Fitting a nanobody to a patch of grease and charge

Water-repelling side chains gain from being covered, while charged ones pay a price unless they keep their water or find a partner. This site, on an ABM domain-containing protein from Pseudomonas furukawaii, mixes the two: tryptophan, leucine and valine lie among arginines and glutamines on a surface of helix, loop and strand. The binder that has to accommodate both is a nanobody.

The target sequence: MARFRVRAEYLEELLLLLAELAERSRQEPGCLEYGYYQSVDDPLAFSSFESWRTPADEVAHWQATHVRQALVRVAPMLHAAPEIVRAARIA

The starting nanobody: EVQLVESGGGLVQAGGSLRLSCVASGIILRSSLQAWYRQPPGNERDWVATIVGDYINIADSVKGRFTVSRDNAKNTLYLQMNSLEPEDTATYYCWDGFHRIWGQGTLVTVSS

Modelled complex:
């Protein structure tokens, strides 16, 4: 899961990048769910939700070329460093 | 204990160079993502550069003057700053995204 806030001048570009990243990520082995969500209260605030079959599949995602390229592309668009949280499902 | 420690800041004249170091302990930098941020006096932190694996992006305002690199054997991140200008004056921070940790910062002052 990630939380991030985009600089206003990059909003349209970020939306296109996130759509492409989500589409490619859903095709990865072990991807169960993958989505980006725009806050209804702050249109510049975003969250991700991702679910992976195994921890190894999640590690492979973070090492994938398309993910690493997206991470460096998105860096100038964000207001601050993103918050990245990794969690296990309990319910 | 996971820790990032910056060093290499100081006072330098415009046109000069500095190399900042960020030494990591308790984590392996190669398997994560890192960035440099800077905070000018009285302003918010600004993104400077990001490195993840072999991929690098550098802020347009410093592109061609700053380079980022990582020495995996020393588990150390570097920021090479050339052709420094007074507007580069800031506290520089290294950040590791997967471990969600910041260094303490190192001050760079560029005099005219």
């Amino acid at each position: 899961m990630a939380r991030f806030r985009v600089r206003a001048e990059y909003l349209e570009e970020l939306l296109l990048l996130l759509a492409e990243l989500a589409e490619r990520s859903r095709q990865e082995p072990g991807c169960l769910e993958y989505g980006y969500y725009q806050s209804v209260d702050d249109p510049l605030a975003f969250s991700s939700f991702e679910s992976w079959r195994t921890p190894a599949d999640e590690v492979a995602h973070w090492q994938a070329t398309h993910v690493r390229q997206a991470l460096v592309r998105v860096a100038p668009m964000l207001h601050a460093a993103p918050e990245i949280v990794r969690a296990a499902r309990i319910a | 204990e996971v820790q990032l420690v910056e060093s290499g800041g100081g006072l330098v004249q415009a046109g000069g160079s500095l190399r900042l170091s960020c030494v990591a302990s308790g984590i392996i930098l190669r398997s994560s993502l890192q960035a440099w941020y800077r905070q000018p006096p009285g302003n918010e932190r600004d993104w400077v550069a990001t490195i993840v694996g072999d991929y690098i992006n550098i802020a347009d305002s410093v592109k061609g003057r700053f380079t980022v690199s990582r020495d995996n054997a020393k588990n150390t991140l570097y920021l090479q700053m050339n052709s420094l200008e007074p507007e580069d004056t800031a506290t520089y921070y290294c950040w590791d995204g997967f471990h969600r940790i910041w260094g303490q910062g190192t001050l760079v002052t560029v005099s005219s």

Residues are numbered sequentially along each chain, without an antibody numbering scheme. Every structure and every change in binding here is computed, not measured.

At the outset, the binder's CDR2 loop lies along the target helix bearing Arg68 and Val72, and CDR3 reaches the target's Trp62 and Ile84. Each variant is made from the running best, initially the starting design, and compared with it. Substitutions always belong to the binder.

Does Val52His/Gly97Tyr make the nanobody bind better? Val52 in CDR2 rests against the target's Arg68 and Leu71, and Gly97 in CDR3 just grazes its Ile84. No, predicted binding is far worse. The variant has no reliable docked position, perhaps because two new rings demand too much room.

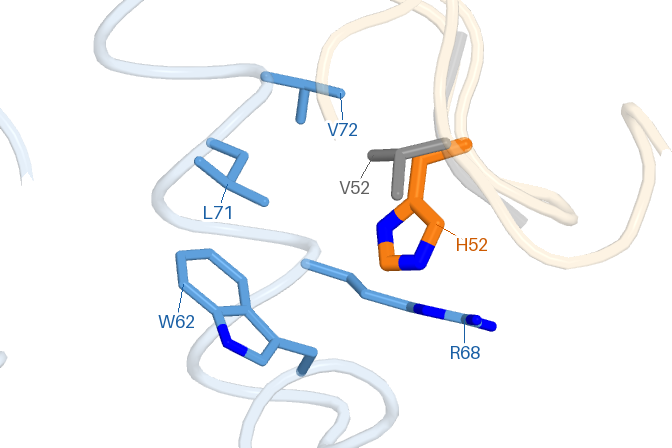
Val52His laid onto the earlier pose near target Trp62, Arg68, Leu71 and Val72, with the old side chain gray, the new one orange and target residues blue. In every panel, a dashed line is a polar contact in that particular model; the text counts only contacts that most of the models share.

Could Tyr55Glu/Asn57Tyr weaken the interaction? In CDR2, Tyr55 covers the target's Arg68, Gln69 and Val72, while Asn57 hydrogen-bonds to that valine's backbone. Yes, it likely weakens it greatly. No convincing complex emerges, and giving up a broad aromatic contact together with a hydrogen bond may be why.

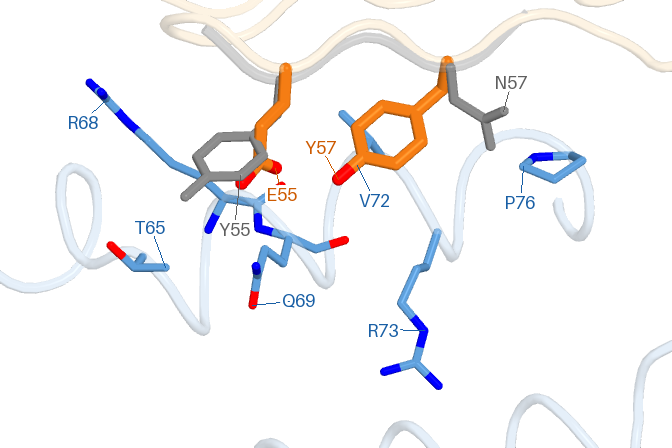
Tyr55Glu/Asn57Tyr laid onto the earlier pose, near target Arg68, Gln69, Val72 and Arg73.

Does Thr50Ser/Phe98Tyr reduce affinity? Thr50 in CDR2 brushes the target's Val72 and Ala75, and Phe98 in CDR3 leans on its Trp62 and Ile84. Yes, predicted affinity falls sharply. The placement becomes uncertain, and the contacts do not explain why such modest changes cost so much.

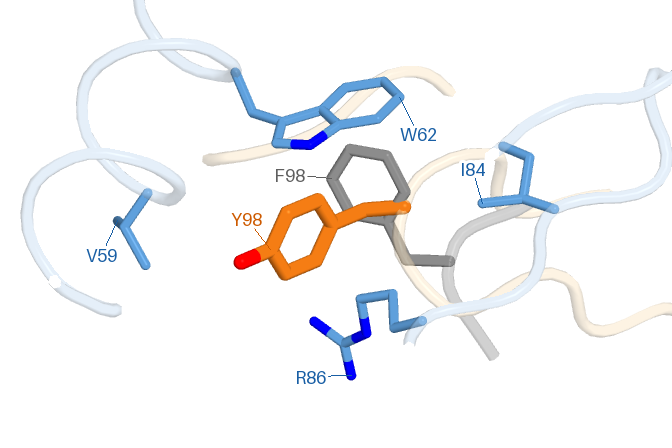
Phe98Tyr near target Val59, Trp62, Ile84 and Arg86.

Does Val52Ala/Gly97Met improve binding? Again, Val52 meets the target's Arg68 and Leu71, and Gly97 hardly reaches Ile84. Yes, predicted binding goes up, and this becomes the running best. Ala52 keeps Arg68, while Met97 reaches Trp62, Leu71 and Ile84. Elsewhere, the binder's Tyr55 gains a hydrogen bond to Gln69, and its Arg100 comes up against the target's Arg86. Flexible methionine plausibly suits this greasy patch, with alanine leaving it room, though neither is tested alone.

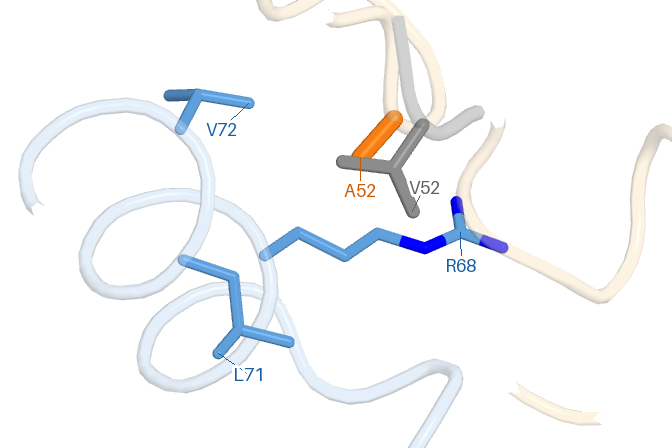
Val52Ala beside target Arg68, Leu71 and Val72.

Could Asn57Ser/Phe98Tyr weaken the interaction? Asn57 bonds to the target's Val72 backbone, and Phe98 now rests on its Trp62. Unlikely; it should stay similar, so the running best stands. Ser57 preserves the hydrogen bond, and Tyr98 adds contact with Arg86 as the binder's Arg100 loses it. A small polar side chain seems enough at 57, and tyrosine is tolerable at 98 in this setting.

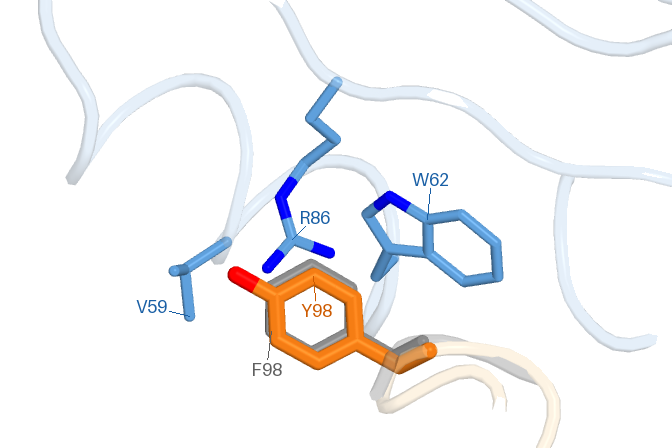
Phe98Tyr with target Val59, Trp62 and Arg86.

Does Ser31Ile/Thr50Arg lower affinity? Ser31 in CDR1 skims the target's Gln63 and Arg68, and Thr50 sits against its Val72. Yes, it is predicted to drop steeply. No dependable pose remains. Arginine is the likelier cause, since it would bring a charge onto a nonpolar stretch of helix.

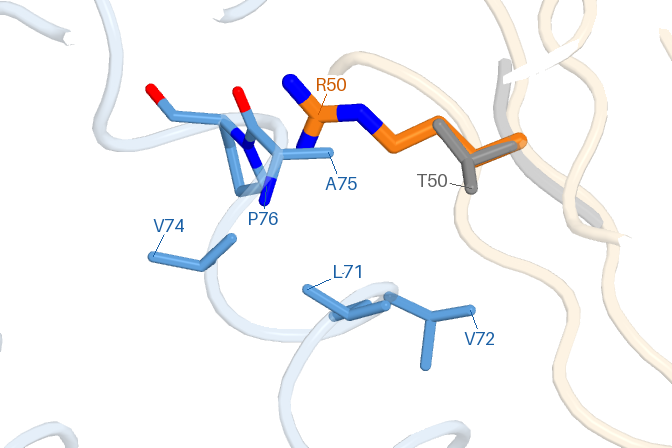
Thr50Arg laid onto the earlier pose, near target Leu71, Val72 and Ala75.

Does Ala52Tyr/Arg100Val make for better binding? Ala52 touches the target's Arg68, while Arg100 in CDR3 lies on its Ile84, close to the like charge of Arg86. No, modelled binding is much worse. Tyr52 reaches Leu71 and bonds to the Trp62 backbone, and Val100 keeps Ile84, but the binder's Tyr55 loses Thr65 and its bond to Gln69. The bulky ring may be prying CDR2 from its seat.

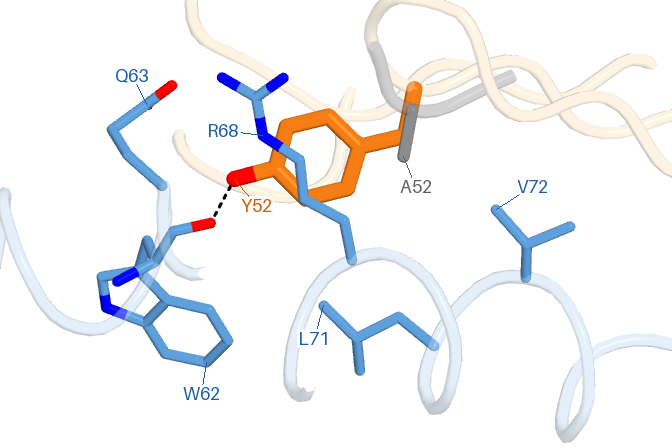
Ala52Tyr among target Trp62, Arg68 and Leu71.

Could Ser31Leu/Arg100Ser weaken the interaction? Ser31 is at the fringe of the target's Gln63 and Arg68, and Arg100 still neighbors its Ile84 and Arg86. Unlikely; it should strengthen it, and both substitutions join the running best. Ser100 hydrogen-bonds to the Ile84 backbone, and the binder's Phe98 gains Glu58 and Arg86. Leu31 only brushes Trp62 and Gln63, so relief of charge repulsion is an attractive explanation, though the pair is not separated.

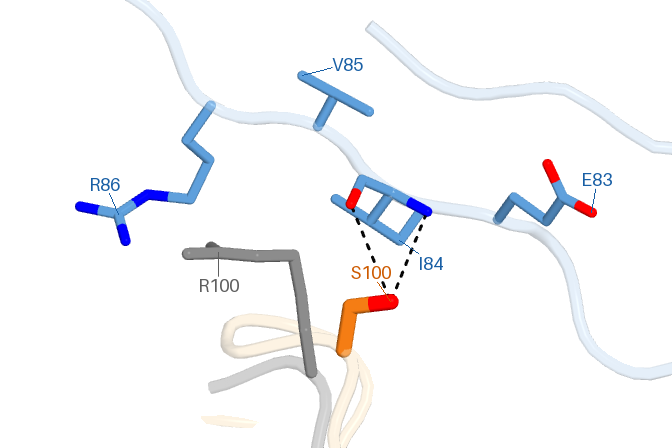
Arg100Ser beside target Glu83, Ile84, Val85 and Arg86.

Does Ala52Leu/Asn57Ile reduce affinity? Ala52 sits by the target's Arg68, and Asn57 holds its Val72 backbone. Yes, computed affinity is far lower. The nanobody finds no trustworthy position. Leucine may crowd the helix, and isoleucine's side chain cannot form a hydrogen bond.

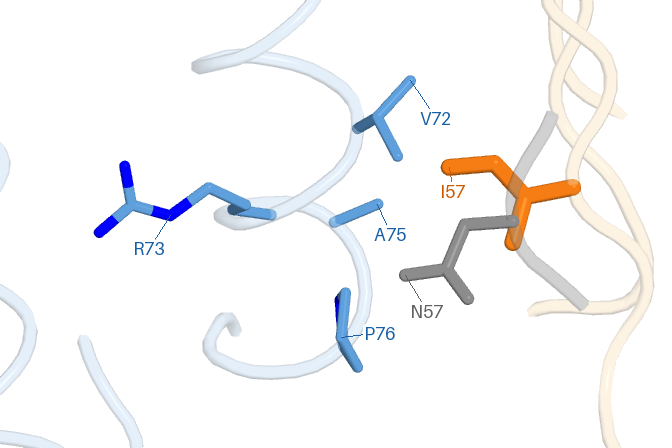
Asn57Ile near target Val72, Arg73, Ala75 and Pro76.

Does Ser32Lys help the nanobody bind? Ser32 in CDR1 makes only glancing contact with the target's Arg68. No, predicted binding stays about the same, and serine is kept. Lysine is just as peripheral, probably leaving its charge in water, although the binder's Phe98 slips off Glu58 and its Ser100 off Ile84.

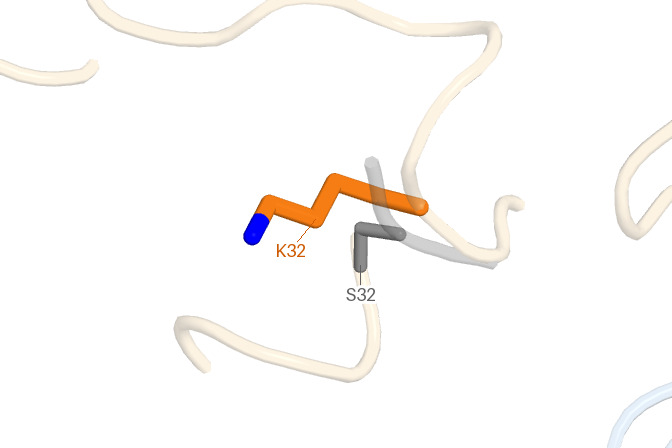
Ser32Lys, with no target residue close enough to draw.

Could Ser32Glu/Asn57Tyr weaken the interaction? Ser32 grazes the target's Arg68, and Asn57 bonds to its Val72 backbone. Yes, it likely weakens it. Glu32 forms no salt bridge, though the backbone of the binder's Leu31 gains a bond to Arg68. Tyr57 spreads over Val72, Arg73 and Pro76 but loses the hydrogen bond, which the extra surface apparently cannot replace.

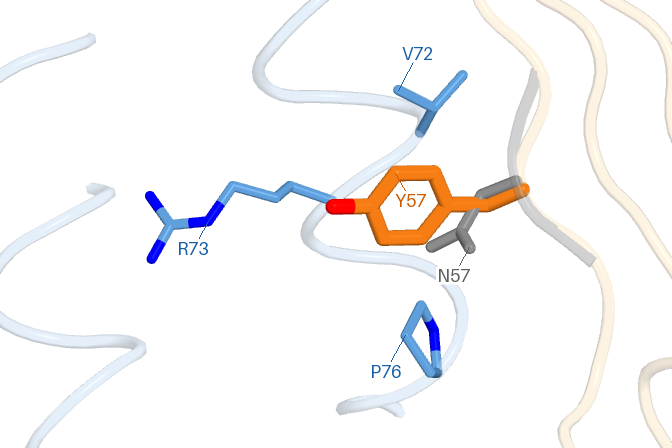
Asn57Tyr beside target Val72, Arg73 and Pro76.

Does Gly53Leu/Tyr55Arg cost affinity? Gly53 in CDR2 lies just within reach of the target's Arg68, while Tyr55 spans its Thr65, Arg68, Gln69 and Val72. Yes, the predicted loss is large. No credible docking survives. Arginine would replace the ring with a positive charge beside Arg68, and leucine may strain a loop shaped around glycine.

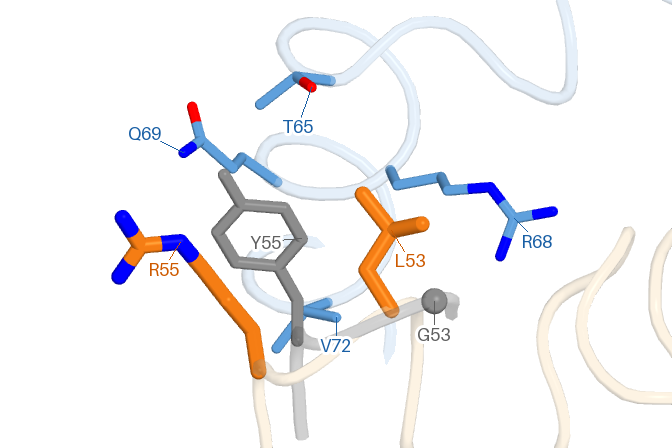
Gly53Leu/Tyr55Arg near target Thr65, Arg68, Gln69 and Val72.

Does Leu31Ile/His99Val improve binding? Leu31 lightly meets the target's Trp62 and Gln63, and His99 in CDR3 has no lasting contact. No, modelled binding is about level, and neither is kept. Ile31 settles against Gln63 and Val99 stays clear, while the binder's Tyr55 loses its Gln69 bond and its Phe98 leaves Glu58. Tolerance of Ile31 here adds to the suspicion of Arg50 earlier.

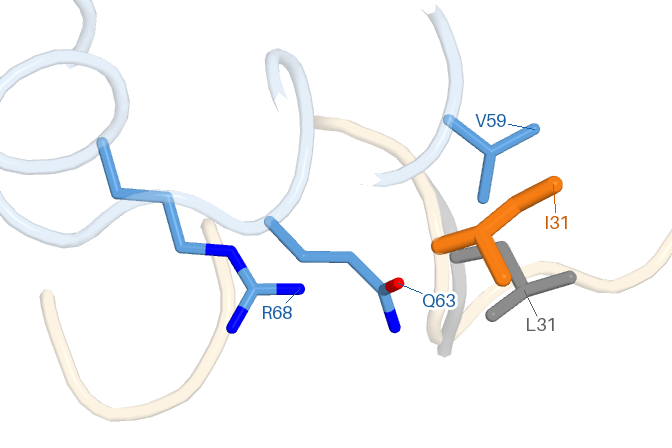
Leu31Ile near target Val59, Gln63 and Arg68.

Could Thr50Trp weaken the interaction? Thr50 touches the target's Val72. Unlikely; it should stay similar, and threonine remains. Tryptophan covers Leu71, Val72, Ala75 and Pro82, and the binder's Asp46 forms a salt bridge with the target's Arg7. But the binder's Met97 loses Leu71, so the ring may partly be taking over surface that was already covered.

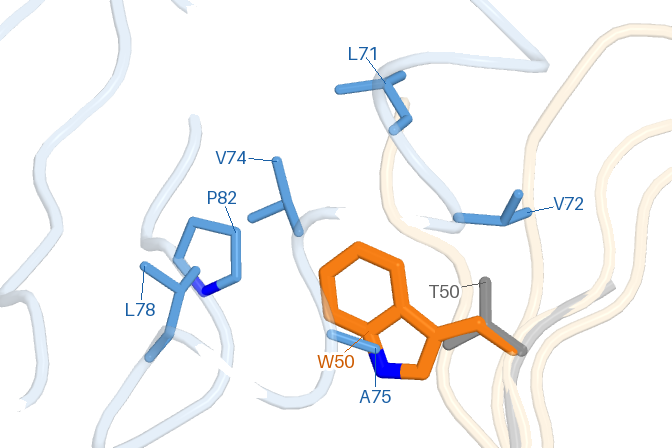
Thr50Trp among target Leu71, Val72, Ala75 and Pro82.

Does Leu33Ala reduce affinity? Leu33 in CDR1 presses against the target's Leu71. No, it raises predicted affinity, giving a new running best. Ala33 only skims Trp62 and Leu71, but the binder's Leu31 gains Val59 and its Trp95 gains Ile84. Its Met97 gives up Ile84, and its Arg30 loses a backbone bond to Arg68. This lone substitution earns the credit, probably by letting its neighbors settle more comfortably.

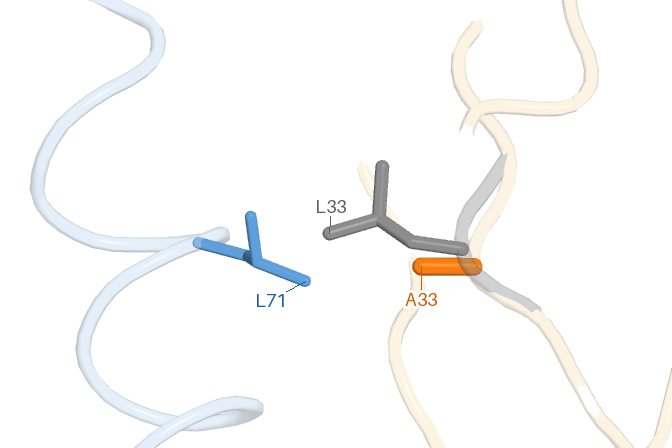
Leu33Ala beside target Leu71.

Does Tyr55Phe make binding stronger? Tyr55 lies across the target's Thr65, Arg68, Gln69 and Val72, hydrogen-bonding to Gln69. No, predicted binding barely moves, and tyrosine stays. Phenylalanine covers the same residues without the bond, suggesting that the ring matters more than its hydroxyl.

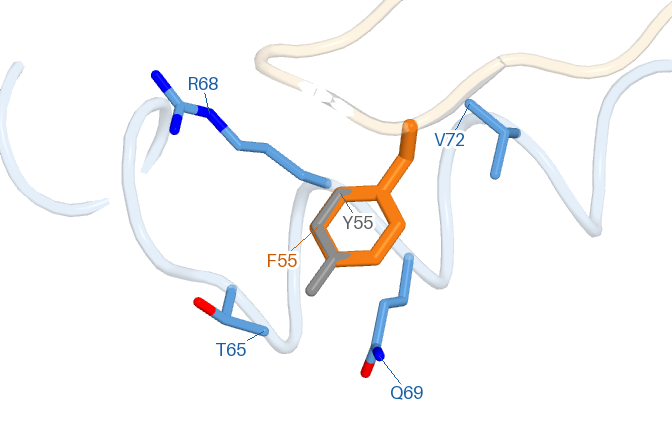
Tyr55Phe against target Thr65, Arg68, Gln69 and Val72.

Could Ser100Gly weaken the interaction? Ser100 now simply rests against the target's Ile84. Unlikely; it should stay similar, so serine is retained. Glycine scarcely reaches Ile84, and the binder's Trp95 loses that contact too. This fits the idea that removing arginine mattered more than adding serine.

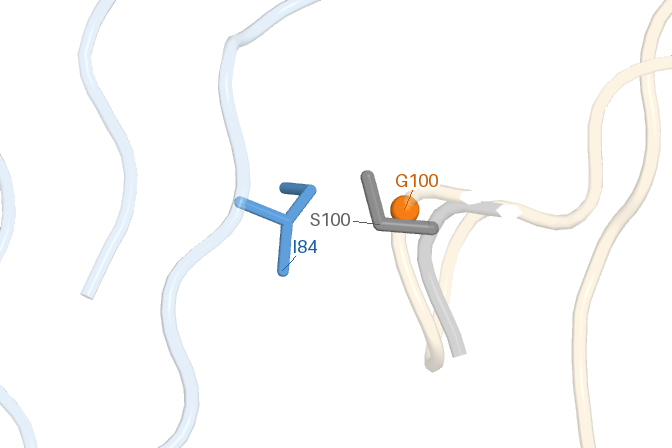
Ser100Gly beside target Ile84.

Does Gly53Asp/Asn57Thr reduce affinity? Gly53 brushes the target's Arg68, and Asn57 bonds to its Val72 backbone. Yes, predicted affinity goes down. Asp53 makes a salt bridge with Arg68, but Thr57 touches Val72 without the hydrogen bond, and the binder's Leu31 leaves Val59. The new charge pair seems unable to offset those losses or the loss of glycine's flexibility.

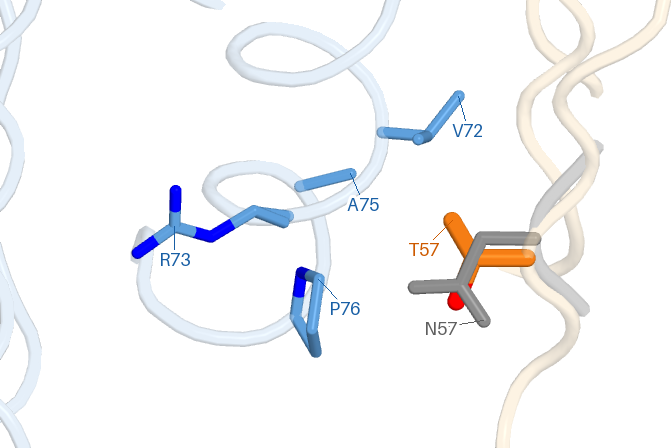
Asn57Thr near target Val72, Arg73, Ala75 and Pro76.

The best design overall therefore carries Ser31Leu/Leu33Ala/Val52Ala/Gly97Met/Arg100Ser. Its modelled interface is confident, and it is predicted to bind far better than the start.

Its sequence: EVQLVESGGGLVQAGGSLRLSCVASGIILRLSAQAWYRQPPGNERDWVATIAGDYINIADSVKGRFTVSRDNAKNTLYLQMNSLEPEDTATYYCWDMFHSIWGQGTLVTVSS

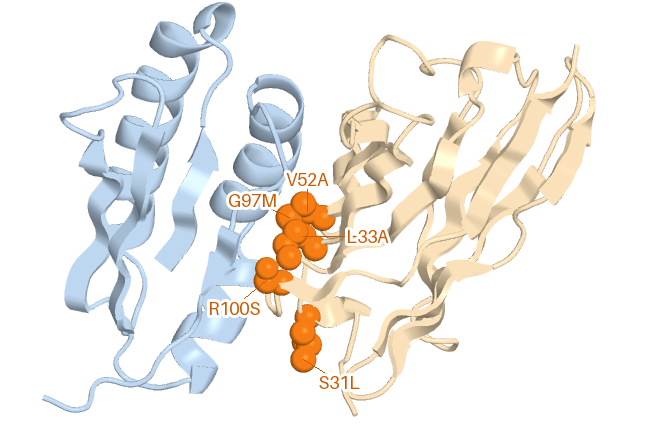
The final complex, with the target pale blue, the binder pale orange and side chains that differ from the start as orange spheres.

For this target, the predictions favor nonpolar cover from CDR3: flexible Met97 on the target's Trp62 and Leu71, an aromatic at 98 by Trp62 and Arg86, and Trp95 over Ala81, Pro82 and Ile84. The framework's Tyr37 and Trp102 meet the target's Ala81, and its Trp47 meets Ala75 and Pro76, though these positions, like 95, are never varied. Along the target's helix, the predictions favor an aromatic ring at binder position 55 and asparagine or serine at 57, bonded to the Val72 backbone. Binder positions 33, 52 and 100 do best small, while 31 accepts leucine or isoleucine.

The things to avoid are inferred mostly from paired substitutions: bulk at 52, charge at 50 or 55, arginine at 100 beside the target's Arg86, and loss of the hydrogen bond at 57. Both variants that replace Gly53 also fare worse. Extra contact alone does not promise stronger predicted binding here, and trimming a side chain can achieve more than enlarging one.